# Fitting a minibinder to an archaeal cupin

How should a small protein meet a surface where greasy side chains, charged groups and exposed backbone lie close together? That problem is posed by a site on a cupin type-2 domain-containing protein from a Candidatus Bathyarchaeota archaeon. All structures and effects here come from computation, with none measured by experiment.

Target sequence: MTKLGIQVIEPETVIATDGVEDAVIDSVSNGATDTRGLSISVVRFPRGIRRPWSSHPQDQYAWIISGTGVIASEDGEVKLTSGTLVFIPANTMHQHGASYEAAMTQLSIIGGDKPRDTRLSFF

Starting binder, 66 residues: MKSYEEIYEEAKKEAEKYILDPYSKFYRDVKSVLSEADDYTSVKYDGKFYLVFYLDGKYYAKEVER

Predicted structure:
């Protein structure tokens, strides 16, 4: 740490593919386990690979770094090229992936206020 | 009346039946989603909806209604 609190963060690979069918995720900041309040990841999708449909209570931005991405909602899907920023509102059921034309890398930013330990409500 | 600590420990014990098998595809998919979202979320998997979460080195999924 510096005197100014500036940190250089090396990403940590938290999901590694054993084959071609999984996205690879490098975590930069994990908002659940650190004090920065944002979850920031670099996510690399092989060609044609999509993650499960999901929704979460935080807003998300996804920046397409390279390749051709796909993002889907219940209303349809959009193909995205590099340099595109996507905003996904909280609680929107959505799916991320790479198109069949190219592998895709995105920068994911998820943030917002978190409920206090809501995991008890699962049960 | 139970204390918060007692309620929490009972919930963790109940949650044990929802622990995902780390060798399953569903575990990998849930881990992928939660690695980005980092807390708890809803997933749609095989036509069903789940609340999923991570706690103390384990991933959990409980089927819910939409």
């Amino acid at each position: 740490m510096t005197k100014l609190g500036i940190q250089v963060i090396e990403p940590e690979t938290v999901i590694a593919t054993d084959g071609v069918e999984d996205a690879v995720i490098d975590s930069v900041s994990n908002g659940a386990t650190d004090t920065r309040g944002l979850s920031i990841s670099v996510v690399r999708f092989p060609r044609g690979i999509r993650r499960p449909w999901s929704s979460h209570p935080q807003d998300q931005y996804a920046w397409i770094i390279s390749g051709t991405g796909v993002i889907a909602s219940e209303d349809g899907e959009v193909k995205l090229t590099s340099g595109t920023l996507v905003f996904i509102p909280a609680n929107t059921m959505h799916q991320h992936g790479a198109s069949y034309e190219a592998a895709m890398t995105q920068l994911s930013i998820i943030g917002g206020d978190k409920p206090r330990d809501t995991r008890l409500s699962f049960f | 009346m139970k204390s918060y600590e007692e309620i929490y420990e009972e919930a963790k014990k109940e949650a044990e039946k929802y622990i995902l098998d780390p060798y399953s595809k569903f575990y990998r998919d849930v881990k992928s989603v939660l690695s980005e979202a980092d807390d708890y979320t809803s997933v749609k998997y095989d036509g069903k909806f789940y609340l999923v979460f991570y706690l103390d080195g384990k991933y959990y999924a409980k089927e819910v209604e939409r």

Every mutation is in the binder. Each mutant is built on and compared with the baseline, the best design so far.

## Mutant 1

If the binder carries Y to N at position 18 and S to P at position 42, does predicted binding strengthen? No, it weakens, and no reliable pose emerges. In the baseline, Y18 rests on target F123 and S42 pairs backbone to backbone with target S55. Asparagine offers less packing surface and proline lacks a backbone NH, so either could be responsible.

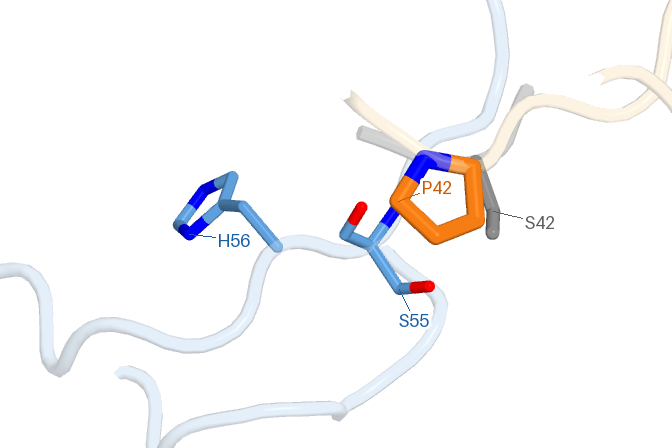
S to P at position 42, laid onto the earlier pose near target S55 and H56, with the old side chain gray, the new one orange and target residues blue. In every panel, a dashed line is a polar contact in that particular model; only those that persist from model to model count as bonds in the text.

## Mutant 2

Is any binding benefit predicted from E to K at position 36 with F to Y at position 53? None; the pair is a severe liability and leaves the pose uncertain. Binder E36 forms a salt bridge with target R51 and hydrogen bonds with Q60 and S108, so lysine may bring charge repulsion. Tyrosine also adds a hydroxyl to a ring that packs against target R119, F122 and F123.

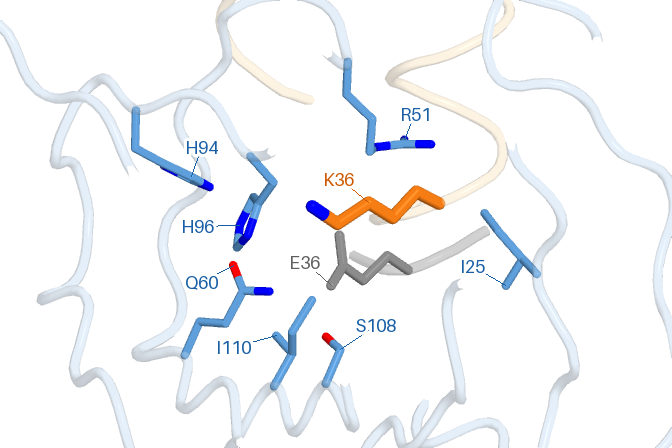
E to K at position 36, with target R51, Q60, S108 and I110.

## Mutant 3

Is modelled complex formation favoured by D to S at position 29 with K to Q at position 31? It is disfavoured, with no dependable pose. These second-helix residues lie against target P52 and I15, respectively. Both replacements are shorter and uncharged, but the contacts do not reveal which matters.

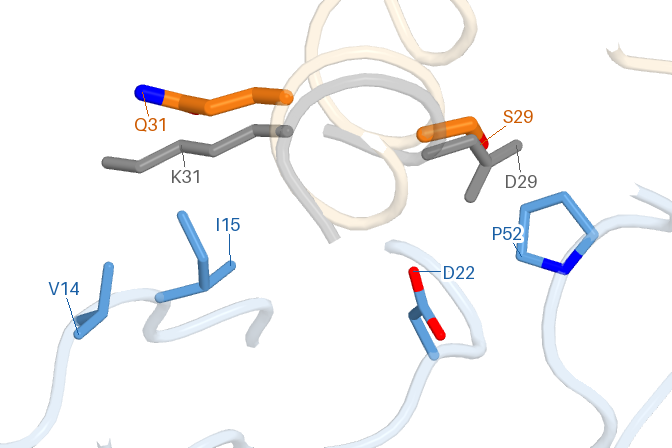
D to S at position 29 and K to Q at position 31, with target I15 and P52.

## Mutant 4

Does Y to V at position 4 strengthen predicted binding? No, it stays about the same. The first-helix tyrosine touches target L120, while valine finds no lasting contact, suggesting that this touch contributes little. The pose shifts, and binder E36 trades packing on target I110 for a hydrogen bond to S41.

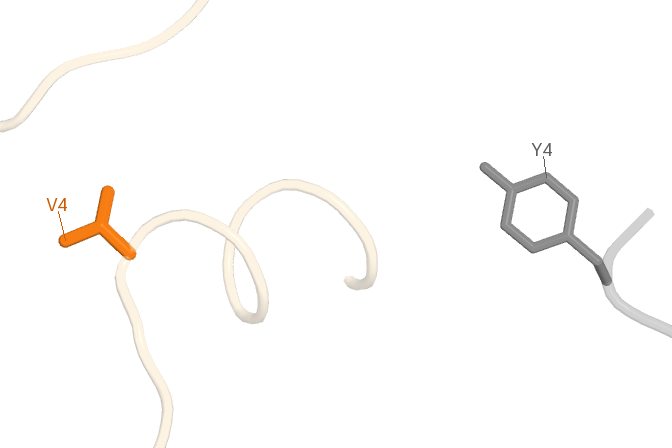
Y to V at position 4, with the old binder laid onto the new pose and no target residue close enough to draw.

## Mutant 5

Does K to E at position 44 bring a predicted benefit? No, it is a liability, and the binder cannot be placed with confidence. Binder K44, in the first strand, pairs with target W53 through the backbone. Glutamate could do that too, so this contact does not explain the loss; the reversed charge might.

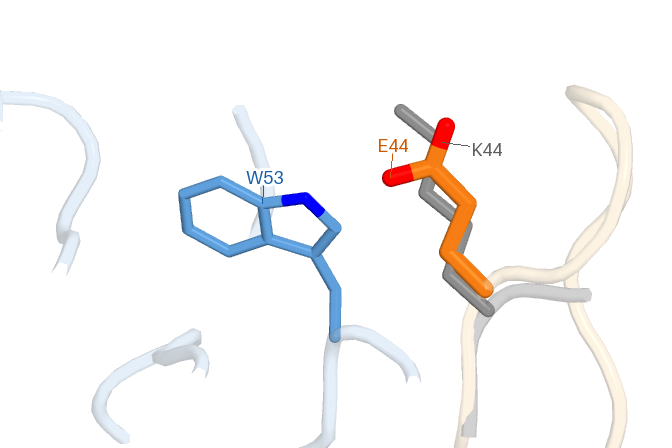
K to E at position 44, beside target W53.

## Mutant 6

Do T to A at position 41 and R to Q at position 66 favour the modelled complex? They do, and this mutant becomes the baseline. Binder T41 hydrogen-bonds to the backbone of target S55, whereas alanine only grazes S55 and H56. Glutamine gives up the terminal arginine's salt bridge to target E74.

The pose shifts, bringing binder Y40 onto target P57 and adding a backbone hydrogen bond from binder E36 to target S39. The new seating may outweigh the lost bonds, though neither mutation can be credited alone.

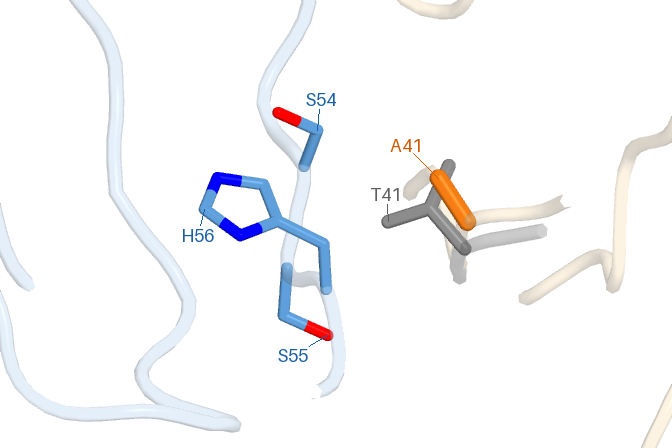
T to A at position 41, with target S54, S55 and H56.

## Mutant 7

With K to F at position 2 and K to Y at position 44, is binding expected to strengthen? No, it is expected to weaken. Position 2 makes no persistent contact either way. Tyrosine at 44 keeps the backbone pairing with target W53 but loses the packing that lysine now makes on M93. That loss, or the removal of positive charge, may account for the result.

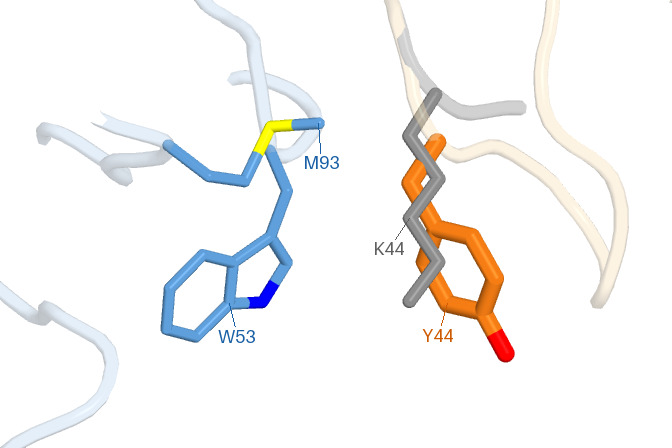
K to Y at position 44, with target W53 and M93.

## Mutant 8

Is there a predicted benefit from Y to V at position 4 on this baseline? No benefit, no harm. Neither residue holds steadily to the target. Elsewhere, binder R28 and Y45 gain packing on target D22 and P52, while binder V33 loses its contact with P52.

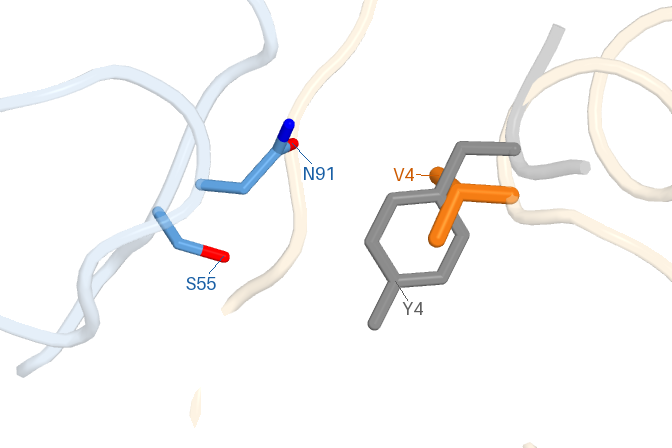
Y to V at position 4, with target S55 and N91.

## Mutant 9

Is the modelled complex favoured by E to I at position 36 with Q to R at position 66? Yes, and both mutations pass into the baseline. Isoleucine gives up glutamate's bonds to target R51 and S108, keeps the backbone bond to S39, and packs on I25 and I110. These strand residues plausibly suit a hydrophobic partner.

Arginine restores the salt bridge to target E74, so the credit cannot be divided. Target D22 also exchanges its salt bridge with binder R28 for a hydrogen bond with binder S32.

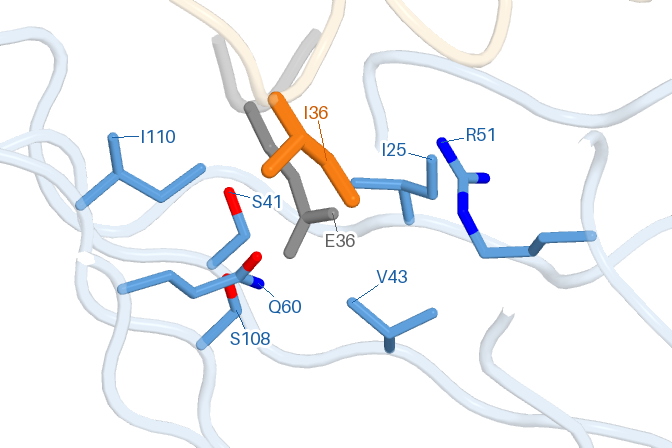
E to I at position 36, with target I25, R51, S108 and I110.

## Mutant 10

Do Y to S at position 4 and V to Q at position 33 tighten predicted binding? No, it weakens greatly, and no trustworthy pose remains. Binder Y4 only brushes target S55, whereas V33 sits against P52 and S54. The longer, polar glutamine is the likelier culprit, though it is not tested alone.

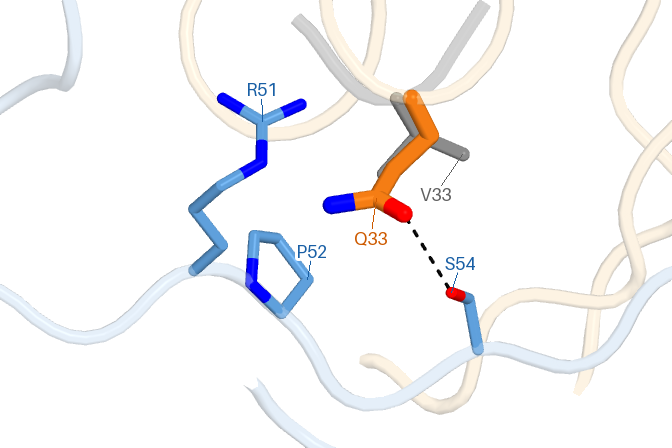
V to Q at position 33, with target R51, P52 and S54.

## Mutant 11

Is any binding benefit computed for S to E at position 32? None; it is a major liability, with no reliable pose. Binder S32 hydrogen-bonds to target D22 and R51 and also bonds to R51 through the backbone. Glutamate might seem a natural partner for arginine, but it probably crowds this spot and repels D22.

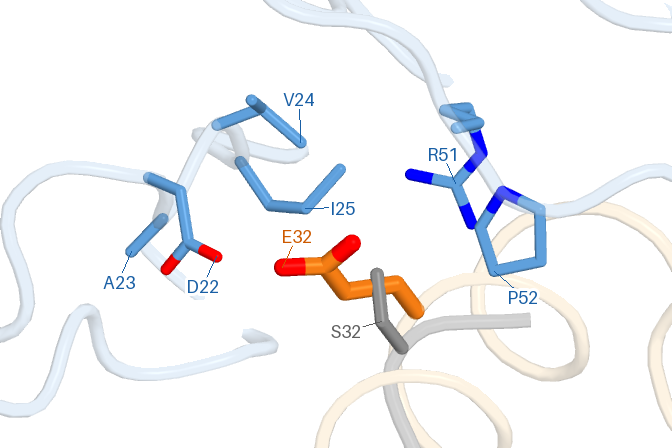
S to E at position 32, with target D22, I25 and R51.

## Mutant 12

Do I to Y at position 36 and F to W at position 49 favour the modelled complex? They strongly disfavour it, leaving the pose unresolved. Binder I36 fits against target I25 and I110, and F49, in the second strand, against M93. Both replacements are bulkier, so either may overfill its space.

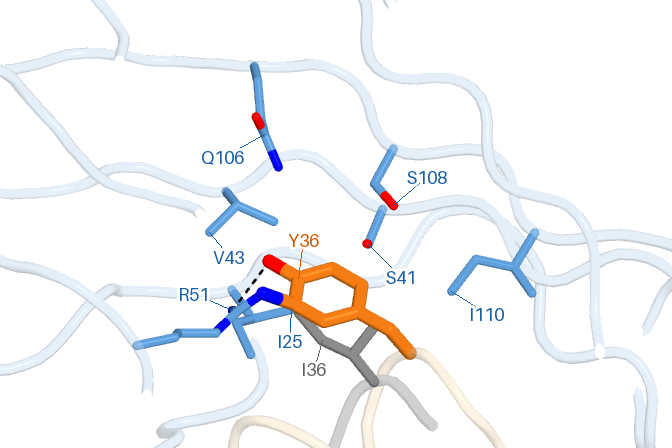
I to Y at position 36, with target I25, V43, R51 and I110.

## Mutant 13

If the binder carries S to G at position 42, does predicted binding strengthen? Yes, and this is the new baseline. Glycine keeps the backbone pairing with target S55. The pose shifts so that binder Y4 packs on and hydrogen-bonds to S55, while binder M1 reaches target S121. Removing the side chain may let the strand settle more comfortably against the target loop.

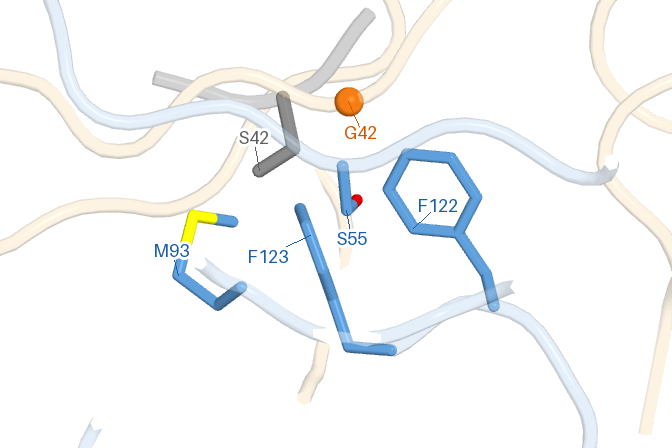
S to G at position 42, with target S55, M93, F122 and F123.

## Mutant 14

Is a benefit predicted from Y to V at position 4 with V to D at position 43? No, the pair is very costly and yields no dependable pose. Binder Y4 now hydrogen-bonds to target S55 and N91 and also packs on H56, P57 and F122. Binder V43 lightly touches target W53, S54 and M93. Aspartate puts charge near that greasy patch and is a poor strand former, but losing the tyrosine could also matter.

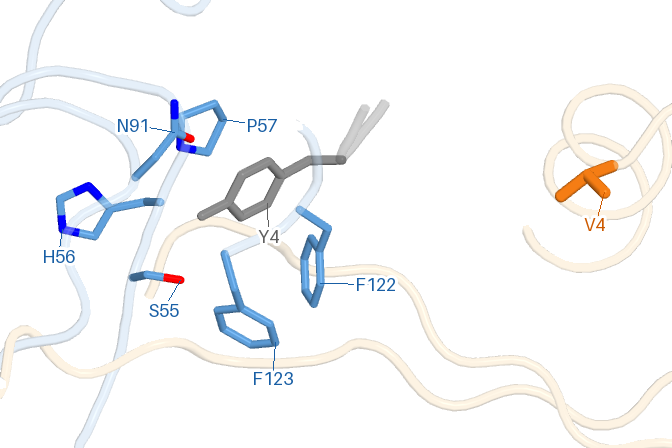
Y to V at position 4, laid onto the earlier pose near target S55, P57, N91 and F122.

## Mutant 15

Does F to Y at position 49 favour or disfavour the modelled complex? Neither, so phenylalanine stays. Both rings pack on target M93 and F123, and tyrosine adds a hydrogen bond to E74. That bond may merely repay the cost of taking the hydroxyl out of water.

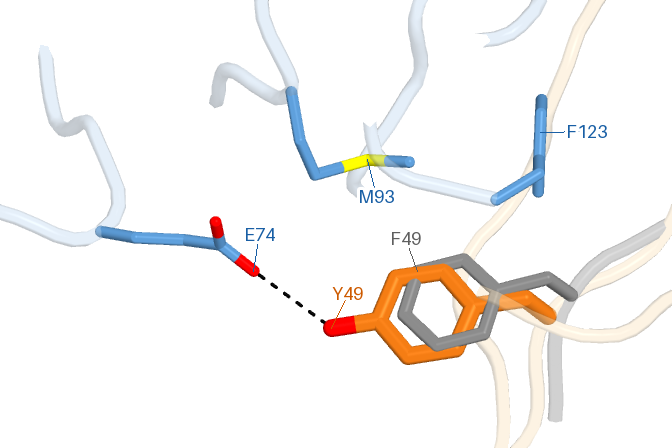
F to Y at position 49, with target E74, M93 and F123.

## Mutant 16

Do K to E at position 44 and R to Y at position 66 strengthen predicted binding? No, it weakens sharply. Glutamate retains the backbone pairing with target W53 but loses packing on M93. Tyrosine touches M93 and replaces the salt bridge to target E74 with a hydrogen bond, while binder Y4 loses contact with target F122. Mutant 5 implicates the glutamate, and losing arginine's charge may add to the damage.

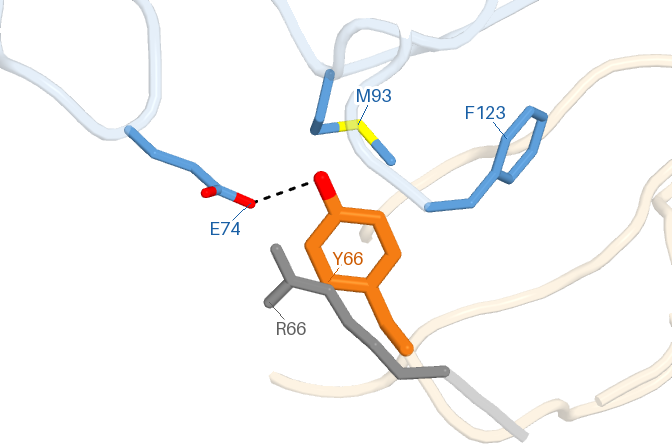
R to Y at position 66, with target E74, M93 and F123.

## Mutant 17

Is any benefit expected from A to R at position 37? None; it is a heavy predicted liability, and the pose becomes uncertain. Binder A37, in the loop after the second helix, nestles against target H56. A long, charged side chain probably cannot fit where a methyl group sits.

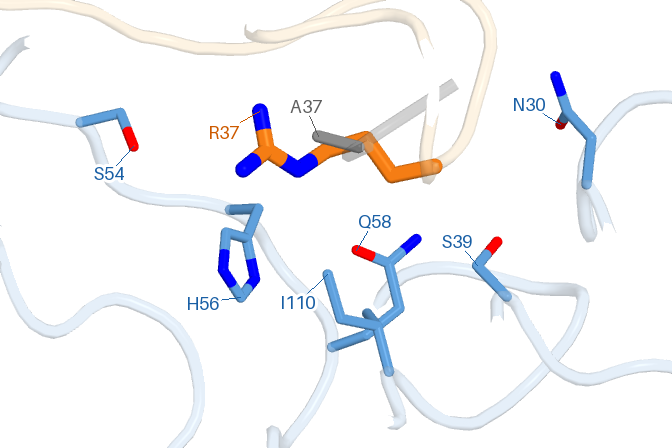
A to R at position 37, with target S39, S54, H56 and I110.

## Mutant 18

Is the modelled complex favoured by Y to V at position 4 with I to M at position 36? It is, and both join the baseline. Methionine keeps the packing on target I25 and I110, reaches V43 and makes a backbone bond to S39. Valine exchanges tyrosine's broad contacts for packing on target R119 and F122. Binder Y40, G42 and K44 gain contacts with target F122, S55 and W53, respectively, while binder M1 leaves S121.

The flexible methionine may fill its pocket better, although neither mutation is isolated here. Valine's presence at position 4 also points toward the aspartate as the problem in mutant 14.

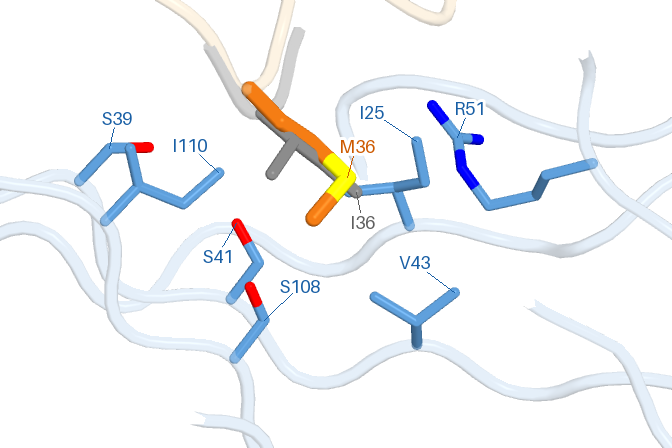
I to M at position 36, with target I25, S39, V43 and I110.

## Mutant 19

Does Y to F at position 40 strengthen predicted binding? No, it stays about the same, and tyrosine is kept. Either ring packs on target P57 and F122, so the hydroxyl appears dispensable. Binder K31 gains a contact with target I15, without evident benefit.

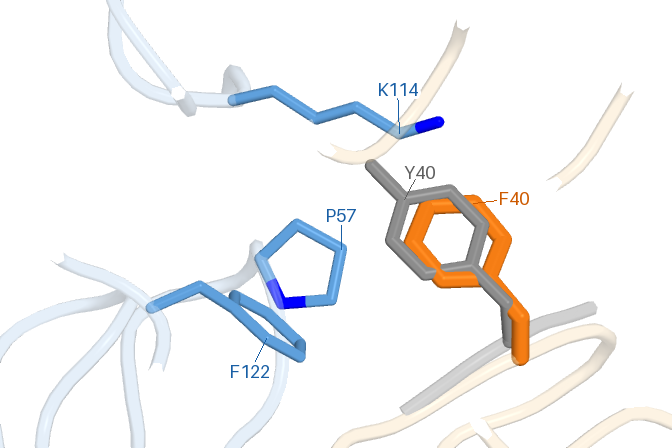
Y to F at position 40, with target P57, K114 and F122.

## What this target asks of a binder

The best design is mutant 18, predicted to bind far better than the start, with a confidently modelled interface. It carries Y to V at position 4, E to M at 36, T to A at 41 and S to G at 42.

Final sequence: MKSVEEIYEEAKKEAEKYILDPYSKFYRDVKSVLSMADDYAGVKYDGKFYLVFYLDGKYYAKEVER

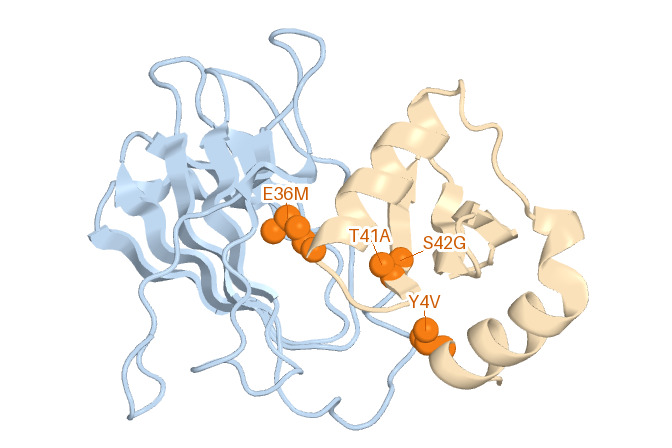
The final complex, with the target pale blue, the binder pale orange and side chains that differ from the start as orange spheres.

On the binder's second helix, the predictions favour a medium-sized aliphatic residue at 36 against target I25, V43 and I110. They also favour keeping small residues nearby: serine at 32 by target R51, valine at 33 by P52 and alanine at 37 by H56.

The first strand pairs with the backbone of target S55 and W53, doing best with glycine at 42 and lysine at 44. Rings at binder positions 40 and 49 cover target P57, M93, F122 and F123, with hydroxyls optional. Arginine at 66 complements target E74, while position 4 accommodates tyrosine or valine.

The clearest things to avoid are glutamate at binder positions 32 and 44 and arginine at 37. Lysine or tyrosine at 36, glutamine at 33, proline at 42, aspartate at 43 and tryptophan at 49 are also suspect, though each appears only alongside another mutation. Overall, the predictions favour snug packing and backbone pairing over added bulk or extra polar bonds.